Scientist: The target is a TetR-type helix-turn-helix protein from Desulforamulus, possibly just one domain of it, and our nanobody sits against a mostly helical surface.

Target: MNISGLKFGFRKFTIDDIATDLGISKKTVYKHFESKRQIISELIEMHVAMEINKTSEAMQTEGSWEEKFKRVIINEIRETPDWLLEELMRYFPEEWKKTRAIGDFKRQQINKLIKQGIATGDIRPDVNLAIIDLAIAKVVDSAFNFQFLKEHDLSLSQVIDEIEKLFLYGIMKRN

Starting nanobody: DVQLVESGGGLVQPGGSLRLSCAASESIFRTNSMAWYRQGPGEQRELVAVIFRNGNTVYADSVKGRFTISRDNAKNMVYLLMSNLRPEDTAVYYCNRLGGDPWGQGTQVTVSS

Modelled complex:
Amino acid sequence: MNISGLKFGFRKFTIDDIATDLGISKKTVYKHFESKRQIISELIEMHVAMEINKTSEAMQTEGSWEEKFKRVIINEIRETPDWLLEELMRYFPEEWKKTRAIGDFKRQQINKLIKQGIATGDIRPDVNLAIIDLAIAKVVDSAFNFQFLKEHDLSLSQVIDEIEKLFLYGIMKRN
Amino acid sequence: DVQLVESGGGLVQPGGSLRLSCAASESIFRTNSMAWYRQGPGEQRELVAVIFRNGNTVYADSVKGRFTISRDNAKNMVYLLMSNLRPEDTAVYYCNRLGGDPWGQGTQVTVSS
């Protein structure tokens, strides 16, 4: 079950909803899970696994370093409603923390791509990798400020798109 | 409090093998997926391998096919079997839960020709 498919959010779904979605009885759900929070925890762990695998596959797919960079940046965030992410962050902070692993892995892959692009001459050789990594981490963390997003009538996906452009065009070698 | 104890590191020649162990508190182990990370000199800590609560595993490309993560839920232990080691694998290795704080002391792995 994909977390983006939770129509009523993490707070309002019931054990009945889960049983119906899985096609099993409530008794069977309780047999495997102690609580609603445990179910949410398992859903988040499955999501993290899926996103890490997708990122690994994006690195394996043939293409230019720029194409790989764009694919690695792509995240289910673009397919997940902002209100659902806000709800997770606000009401289930321990489960939210698990998603940090996705970002950490993506930045790890981006660092590899930048090193490769420098080696091939596609990226400026004077790029400081530690500075780029720090900037990406801080800007992305700041983007999960849903009050800021609402104040400026922005979606999280719009912010990620602008961040991608800012860094990509800043590091590419100019002719 | 959270207790994570890494062990099994050492000096090994290229092509060699090591098995790292991680003891975690029951409270961490029971409710979390577990991972191995590493940090080379002057580098950021990077994810090496994850073993999820459902048993699925994920590996960084640089170690895929050479490293194997496993867990023993009865003993609250996580292992990293490292084979065909390369100088690039030299690092302090840490275990933790996904998204975790705090960190243990780590265990040093040095691969030297």
């Amino acid at each position: 079950m994909n977390i983006s498919g939770l129509k009523f959010g993490f707070r309002k779904f019931t054990i009945d909803d889960i049983a119906t979605d899985l096609g099993i009885s409530k008794k069977t759900v309780y047999k495997h899970f102690e609580s609603k929070r445990q179910i949410i925890s398992e859903l988040i762990e499955m999501h993290v696994a899926m996103e890490i695998n997708k990122t690994s596959e994006a690195m394996q797919t043939e293409g230019s370093w720029e194409e790989k960079f764009k694919r690695v940046i792509i995240n289910e965030i673009r397919e997940t409603p902002d209100w659902l992410l806000e709800e997770l962050m606000r009401y289930f902070p321990e489960e939210w923390k698990k998603t940090r692993a996705i970002g950490d892995f993506k930045r790890q892959q981006i660092n590899k791509l930048i090193k490769q692009g420098i080696a091939t001459g596609d990226i400026r050789p004077d790029v400081n990798l530690a500075i780029i990594d720090l900037a990406i981490a801080k800007v992305v963390d700041s983007a999960f400020n849903f009050q800021f997003l609402k104040e400026h009538d922005l979606s999280l996906s719009q912010v990620i798109d602008e961040i991608e452009k800012l860094f990509l065009y800043g590091i590419m070698k100019r002719n | 409090d959270v207790q994570l104890v890494e062990s099994g590191g050492g000096l090994v020649q290229p092509g060699g093998s090591l098995r790292l162990s991680c003891a975690a508190s029951e409270s961490i182990f029971r409710t979390n997926s577990m991972a191995w990370y590493r940090q080379g000199p002057g580098e950021q800590r990077e994810l090496v391998a994850v073993i999820f609560r459902n048993g699925n595993t994920v590996y960084a490309d640089s170690v895929k096919g050479r490293f194997t993560i496993s867990r023993d839920n009865a003993k609250n232990m996580v292992y990293l079997l490292m084979s065909n080691l390369r100088p690039e694998d030299t690092a302090v290795y840490y275990c933790n839960r996904l998204g975790g704080d705090p960190w243990g002391q780590g265990t040093q792995v040095t691969v030297s020709s």

Colleague: Nothing here is measured in a lab; the structures and outcomes are all computed. Numbering runs sequentially along each chain, with no antibody scheme. Each candidate is compared with the parent, the best design so far.

Scientist: Which way does binding move with F52A, in CDR2?

Colleague: It is predicted to deteriorate. Our Phe52 rests on the target's Val48 and Ala49, and with alanine the nanobody has no reliable placement. Removing the ring probably leaves that nonpolar patch poorly covered.

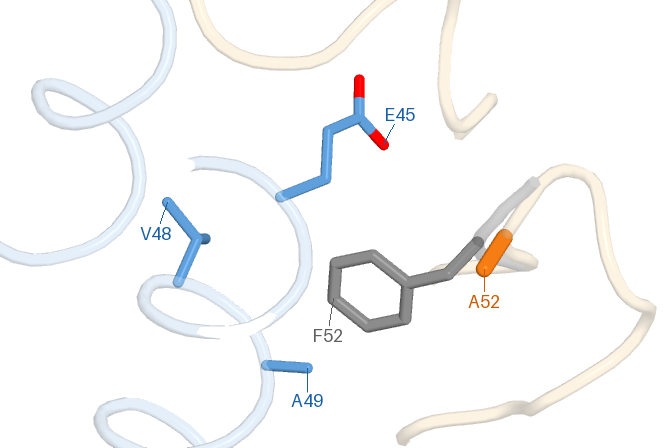
F52A, overlaid on the parent's pose, with the old side chain gray, the new one orange and the target's Glu45, Val48 and Ala49 blue. Throughout, dashed lines are the polar contacts of just the one model drawn; some don't hold up in repeat predictions, and the text doesn't count them.

Scientist: What happens to affinity with R53Y in CDR2 plus L98W in CDR3?

Colleague: Predicted affinity falls. Our Arg53 forms a salt bridge with the target's Glu42 and lies against its Glu45, while our Leu98 touches its Ala101. With both aromatics, the pose becomes uncertain, and either could be responsible.

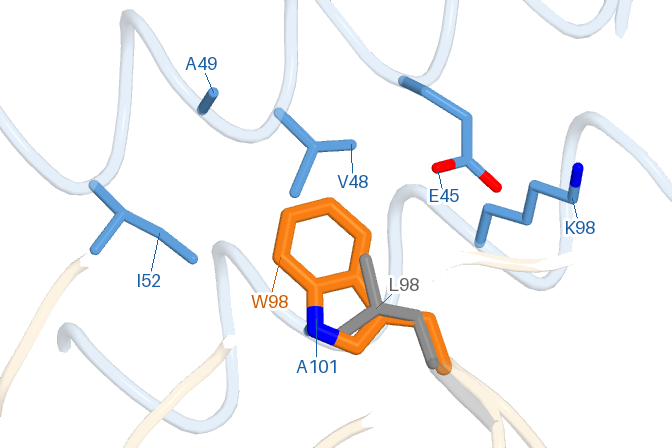
L98W, overlaid on the parent's pose, near the target's Val48, Lys98 and Ala101.

Scientist: Would F52W outcompete the parent?

Colleague: Plausibly not; they look evenly matched in the predictions. Tryptophan keeps the target's Val48 and Ala49 and reaches its Ile52, but our Val58 loses that same isoleucine. The larger ring seems to trade one contact for another, and we keep phenylalanine.

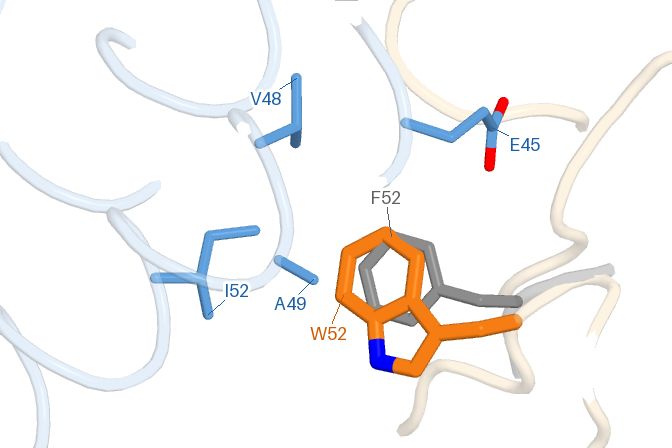
F52W beside the target's Val48, Ala49 and Ile52.

Scientist: Is binding impaired by S33T, in CDR1?

Colleague: Yes, it is predicted to be. Our Ser33 hydrogen-bonds to the target's Glu45 through both backbone and side chain. Threonine retains a hydroxyl but yields no dependable pose, so its extra methyl may crowd the spot.

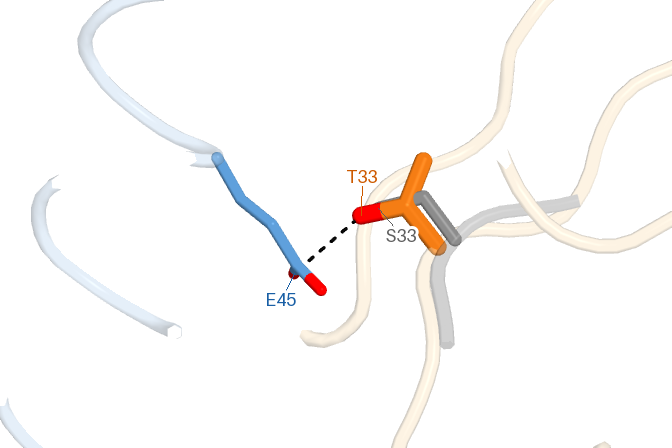
S33T beside the target's Glu45.

Scientist: Is S33T together with V58T, in CDR2, an improvement?

Colleague: No, a predicted step backward, again without a clear pose. Besides altering the Glu45 contact, it puts a hydroxyl where our Val58 meets the target's nonpolar Ile52. S33T already loses alone, so the effect of V58T is unclear.

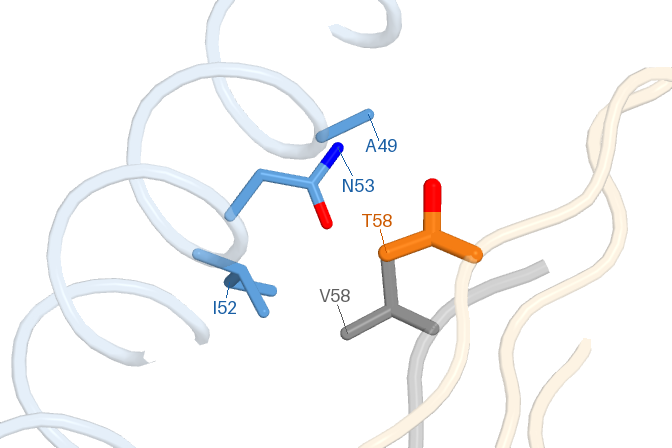
V58T near the target's Ala49, Ile52 and Asn53.

Scientist: In which direction does S33N take binding?

Colleague: Downward, by prediction. An amide could in principle replace serine's hydrogen bond to the target's Glu45, yet no convincing pose emerges. Size may matter more here than hydrogen-bonding ability.

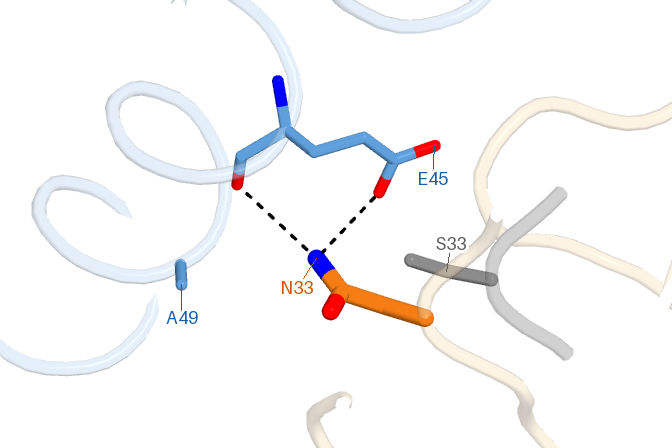
S33N near the target's Glu45 and Ala49.

Scientist: How does affinity change with S33A?

Colleague: Predicted affinity rises, and this becomes the parent. Alanine gives up the hydroxyl but keeps the backbone hydrogen bond and nestles against the target's Glu45. Our framework Leu47 loses touch with the target's Phe105. A close fit at Glu45 apparently outweighs the side-chain hydrogen bond.

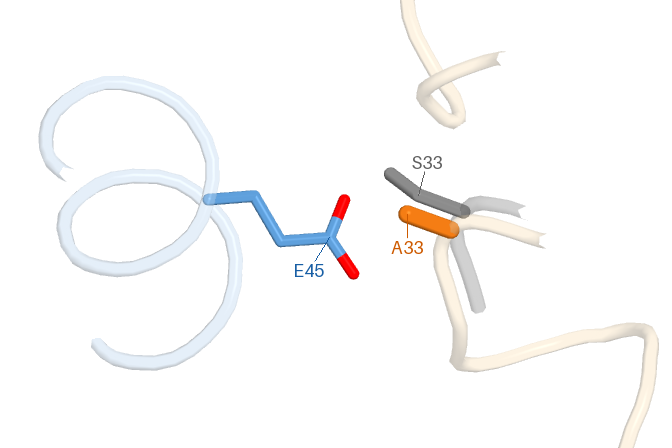
S33A beside the target's Glu45.

Scientist: Would G99N, in CDR3, beat this parent?

Colleague: No, it is expected to lose. Our Gly99 only grazes the target's Lys97 and Arg100, whereas asparagine leans on that arginine. The added contact doesn't explain the loss; perhaps the loop needs glycine's flexibility.

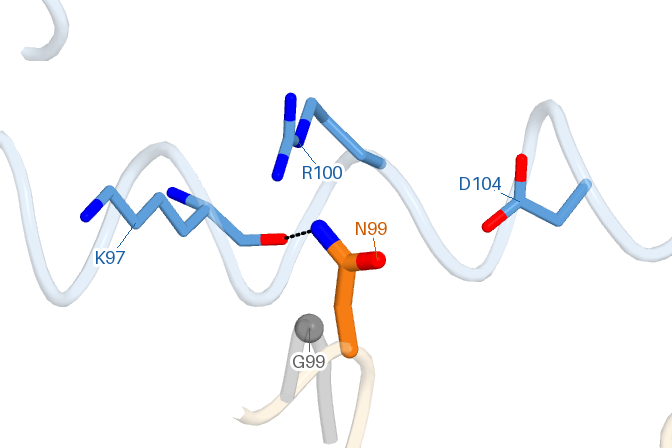
G99N near the target's Lys97, Arg100 and Asp104.

Scientist: Does A33H impair binding?

Colleague: Yes, severely, according to the prediction. Alanine's snug contact with the target's Glu45 gives way to an unresolved pose. Like threonine and asparagine, histidine is probably too big.

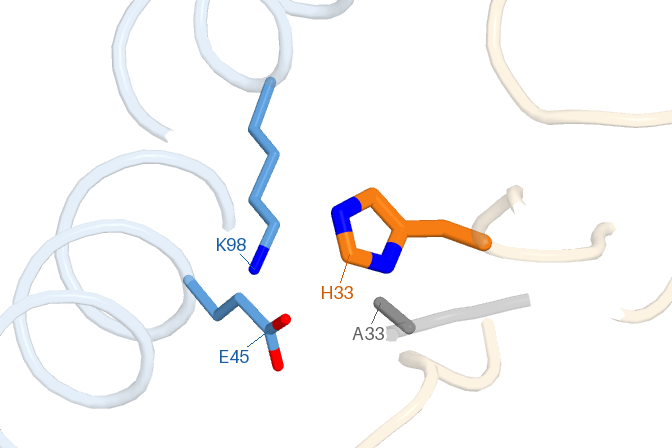
A33H near the target's Glu45 and Lys98.

Scientist: Does R53D with L98E improve on the parent?

Colleague: No, it is a large predicted step backward, with no trustworthy pose. Aspartate replaces the arginine paired with the target's Glu42, inviting repulsion. Glutamate puts a charge where our Leu98 now lies against the target's Val48 and Lys98. Either could hurt.

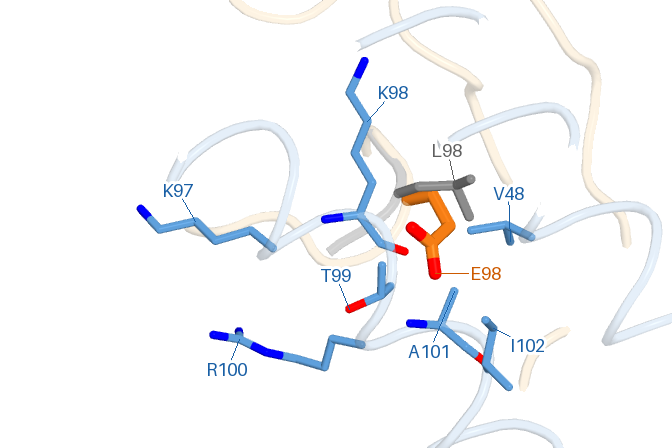
L98E, overlaid on the parent's pose, near the target's Val48, Lys98 and Ala101.

Scientist: Where does binding go with A33N plus R53H?

Colleague: It is predicted to deteriorate sharply, and the placement is uncertain. The mutations replace our contacts with the target's Glu45 and Glu42. Asparagine at 33 has already fared badly, but histidine's share is unknown.

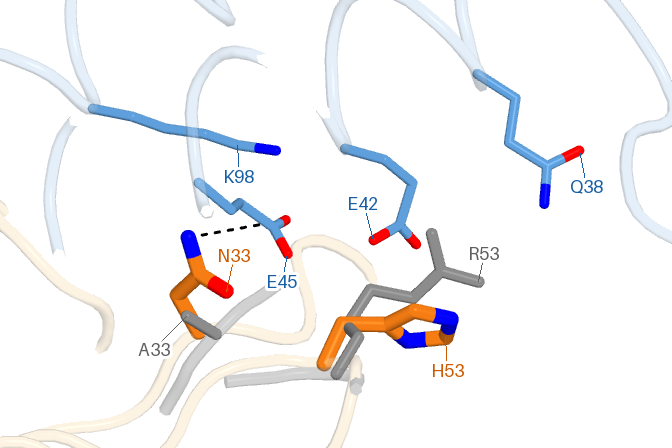
A33N and R53H near the target's Glu42 and Glu45.

Scientist: What do A33S and G100S, in CDR3, do to affinity?

Colleague: Predicted affinity falls steeply, with no settled pose. Restoring serine undoes the earlier gain at the target's Glu45. Our Gly100 has no steady target contact, so any further cost may come from the loop's shape.

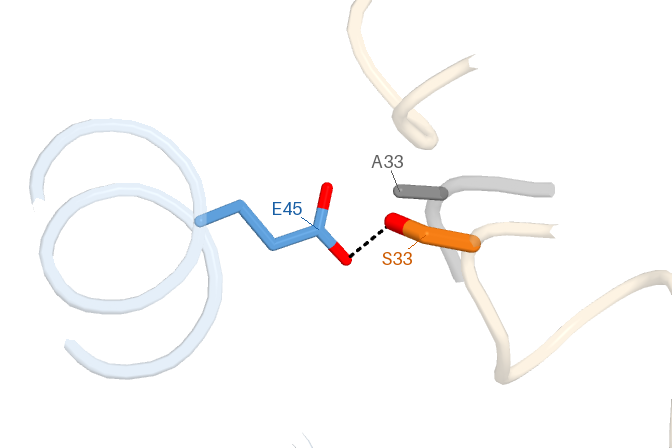
A33S beside the target's Glu45.

Scientist: Would F52T outcompete the parent?

Colleague: No, it would plausibly lose, going by the prediction. In this parent, our Phe52 presses on the target's Glu45 and Ala49, which threonine merely brushes. Our Leu47 regains the target's Phe105, but that apparently cannot make up for the looser packing.

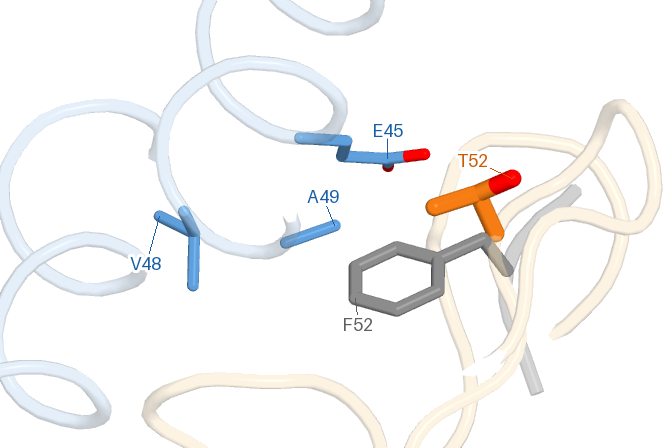
F52T near the target's Glu45, Val48 and Ala49.

Scientist: Is binding impaired by G100F?

Colleague: Yes, heavily, in the prediction, and no firm pose remains. Our Gly100 has no lasting contact to lose, so the contacts offer no explanation. A bulky ring may distort CDR3 or collide with the target.

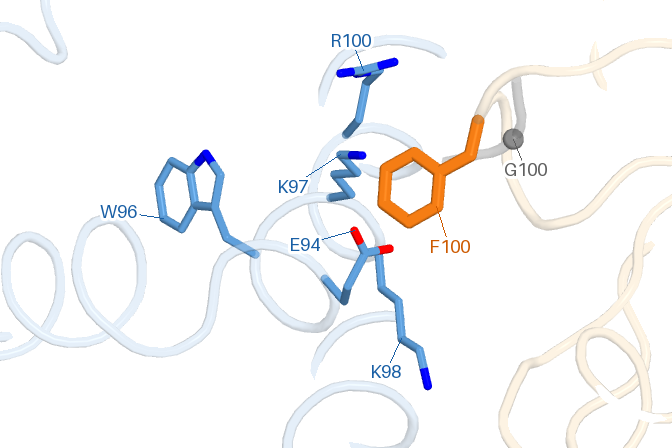
G100F, overlaid on the parent's pose, near the target's Trp96, Lys97 and Arg100.

Scientist: Is R53S an improvement?

Colleague: Yes, a predicted improvement, and the new parent. The salt bridge to the target's Glu42 goes, but serine hydrogen-bonds to its Glu45 through backbone and side chain. Our Gln44 also gains packing on the target's Asp133, and our Gly99 a backbone hydrogen bond to its Arg100. A short donor probably suits this spot better than a long, flexible arginine.

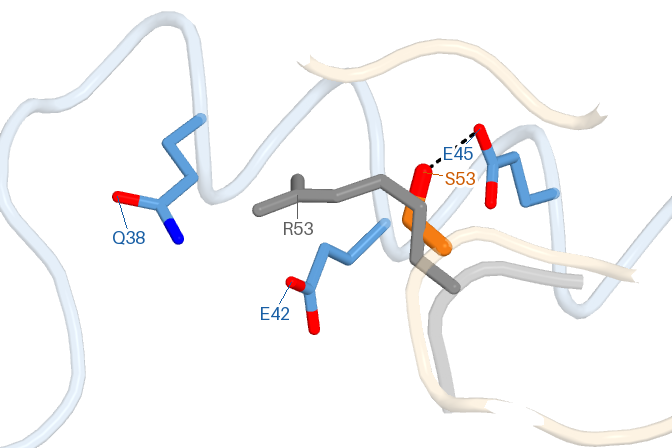
R53S near the target's Gln38, Glu42 and Glu45.

Scientist: Which way does V58A move binding?

Colleague: It is predicted to deteriorate. Our Val58 covers the target's Ala49 and Ile52, while alanine reaches only the isoleucine. Our Glu46, Tyr59 and Ala60 gain contacts with the target's Lys112, Ser56 and Phe105, respectively. But our Ala33 loses its packing on Glu45, Gln44 its packing on Asp133, and Asp61 its hydrogen bond to the target's Gln60. The nanobody seems to shift at a net cost.

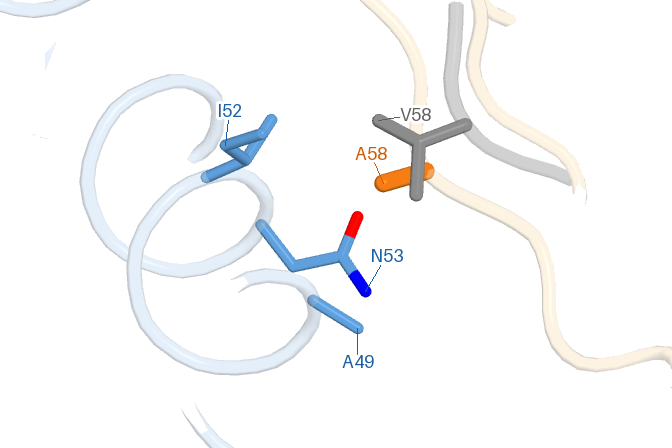
V58A near the target's Ala49, Ile52 and Asn53.

Scientist: How does affinity respond to F52P together with V58A?

Colleague: Predicted affinity rises, and both mutations are kept. Our Phe52 touches the target's Glu45, Val48 and Ala49; proline touches only Ala49, yet our Ala58 now reaches both Ala49 and Ile52. Our Arg30 gains a salt bridge to the target's Glu34, Asn32 a hydrogen bond to its Lys98, and Arg45 a backbone hydrogen bond to its Gln108. The parent's Gln44 packing and its Asp61 and Gly99 hydrogen bonds are lost.

Since V58A alone loses, proline makes the difference in this background, perhaps by shaping CDR2 to sit closer. Proline without V58A is untested.

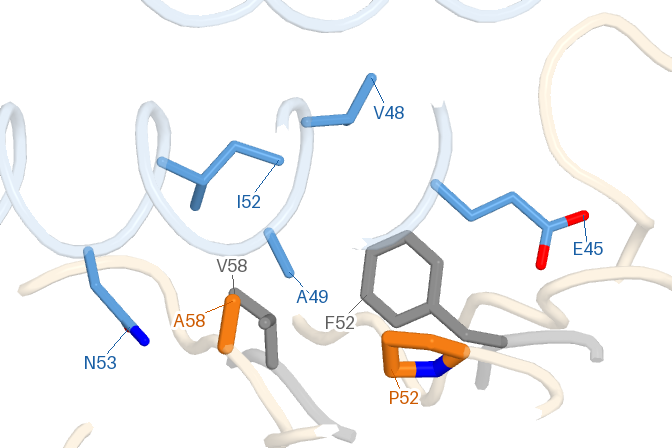
F52P and V58A near the target's Val48, Ala49 and Ile52.

Scientist: Which design is best overall?

Colleague: That one, carrying S33A, F52P, R53S and V58A. It is predicted to bind far better than the start, with a confidently modelled interface.

Final nanobody: DVQLVESGGGLVQPGGSLRLSCAASESIFRTNAMAWYRQGPGEQRELVAVIPSNGNTAYADSVKGRFTISRDNAKNMVYLLMSNLRPEDTAVYYCNRLGGDPWGQGTQVTVSS

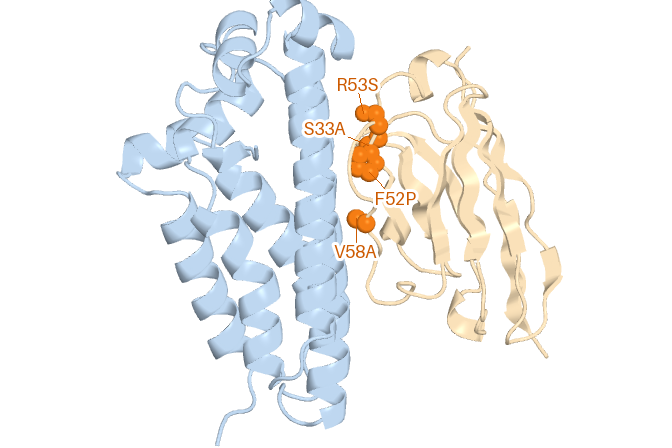
The final complex, with the target pale blue, the nanobody pale orange and the changed side chains as orange spheres.

Scientist: So what does this target want from a binder?

Colleague: The predictions favor small residues around the target's Glu45: alanine at our position 33 and serine at 53, both making backbone hydrogen bonds to it. The target's Ala49 and Ile52 suit close nonpolar packing, best supplied by our Pro52 and Ala58 together, while our Leu98 covers its Val48 and Lys98.

The framework contributes too. Our Leu47 and Ala60 meet the target's Phe105, the backbones of our Arg45 and Leu47 bond to its Gln108, and our Gln44 bonds to its Asp133. Backbone hydrogen bonds from our Thr57, Tyr59 and Asp61 run along its Asn53, Ser56 and Gln60.

The predictions disfavor anything larger than serine at our 33, alanine or threonine at 52, alanine at 58 without the proline, and the replacements tried for the glycines at 99 and 100.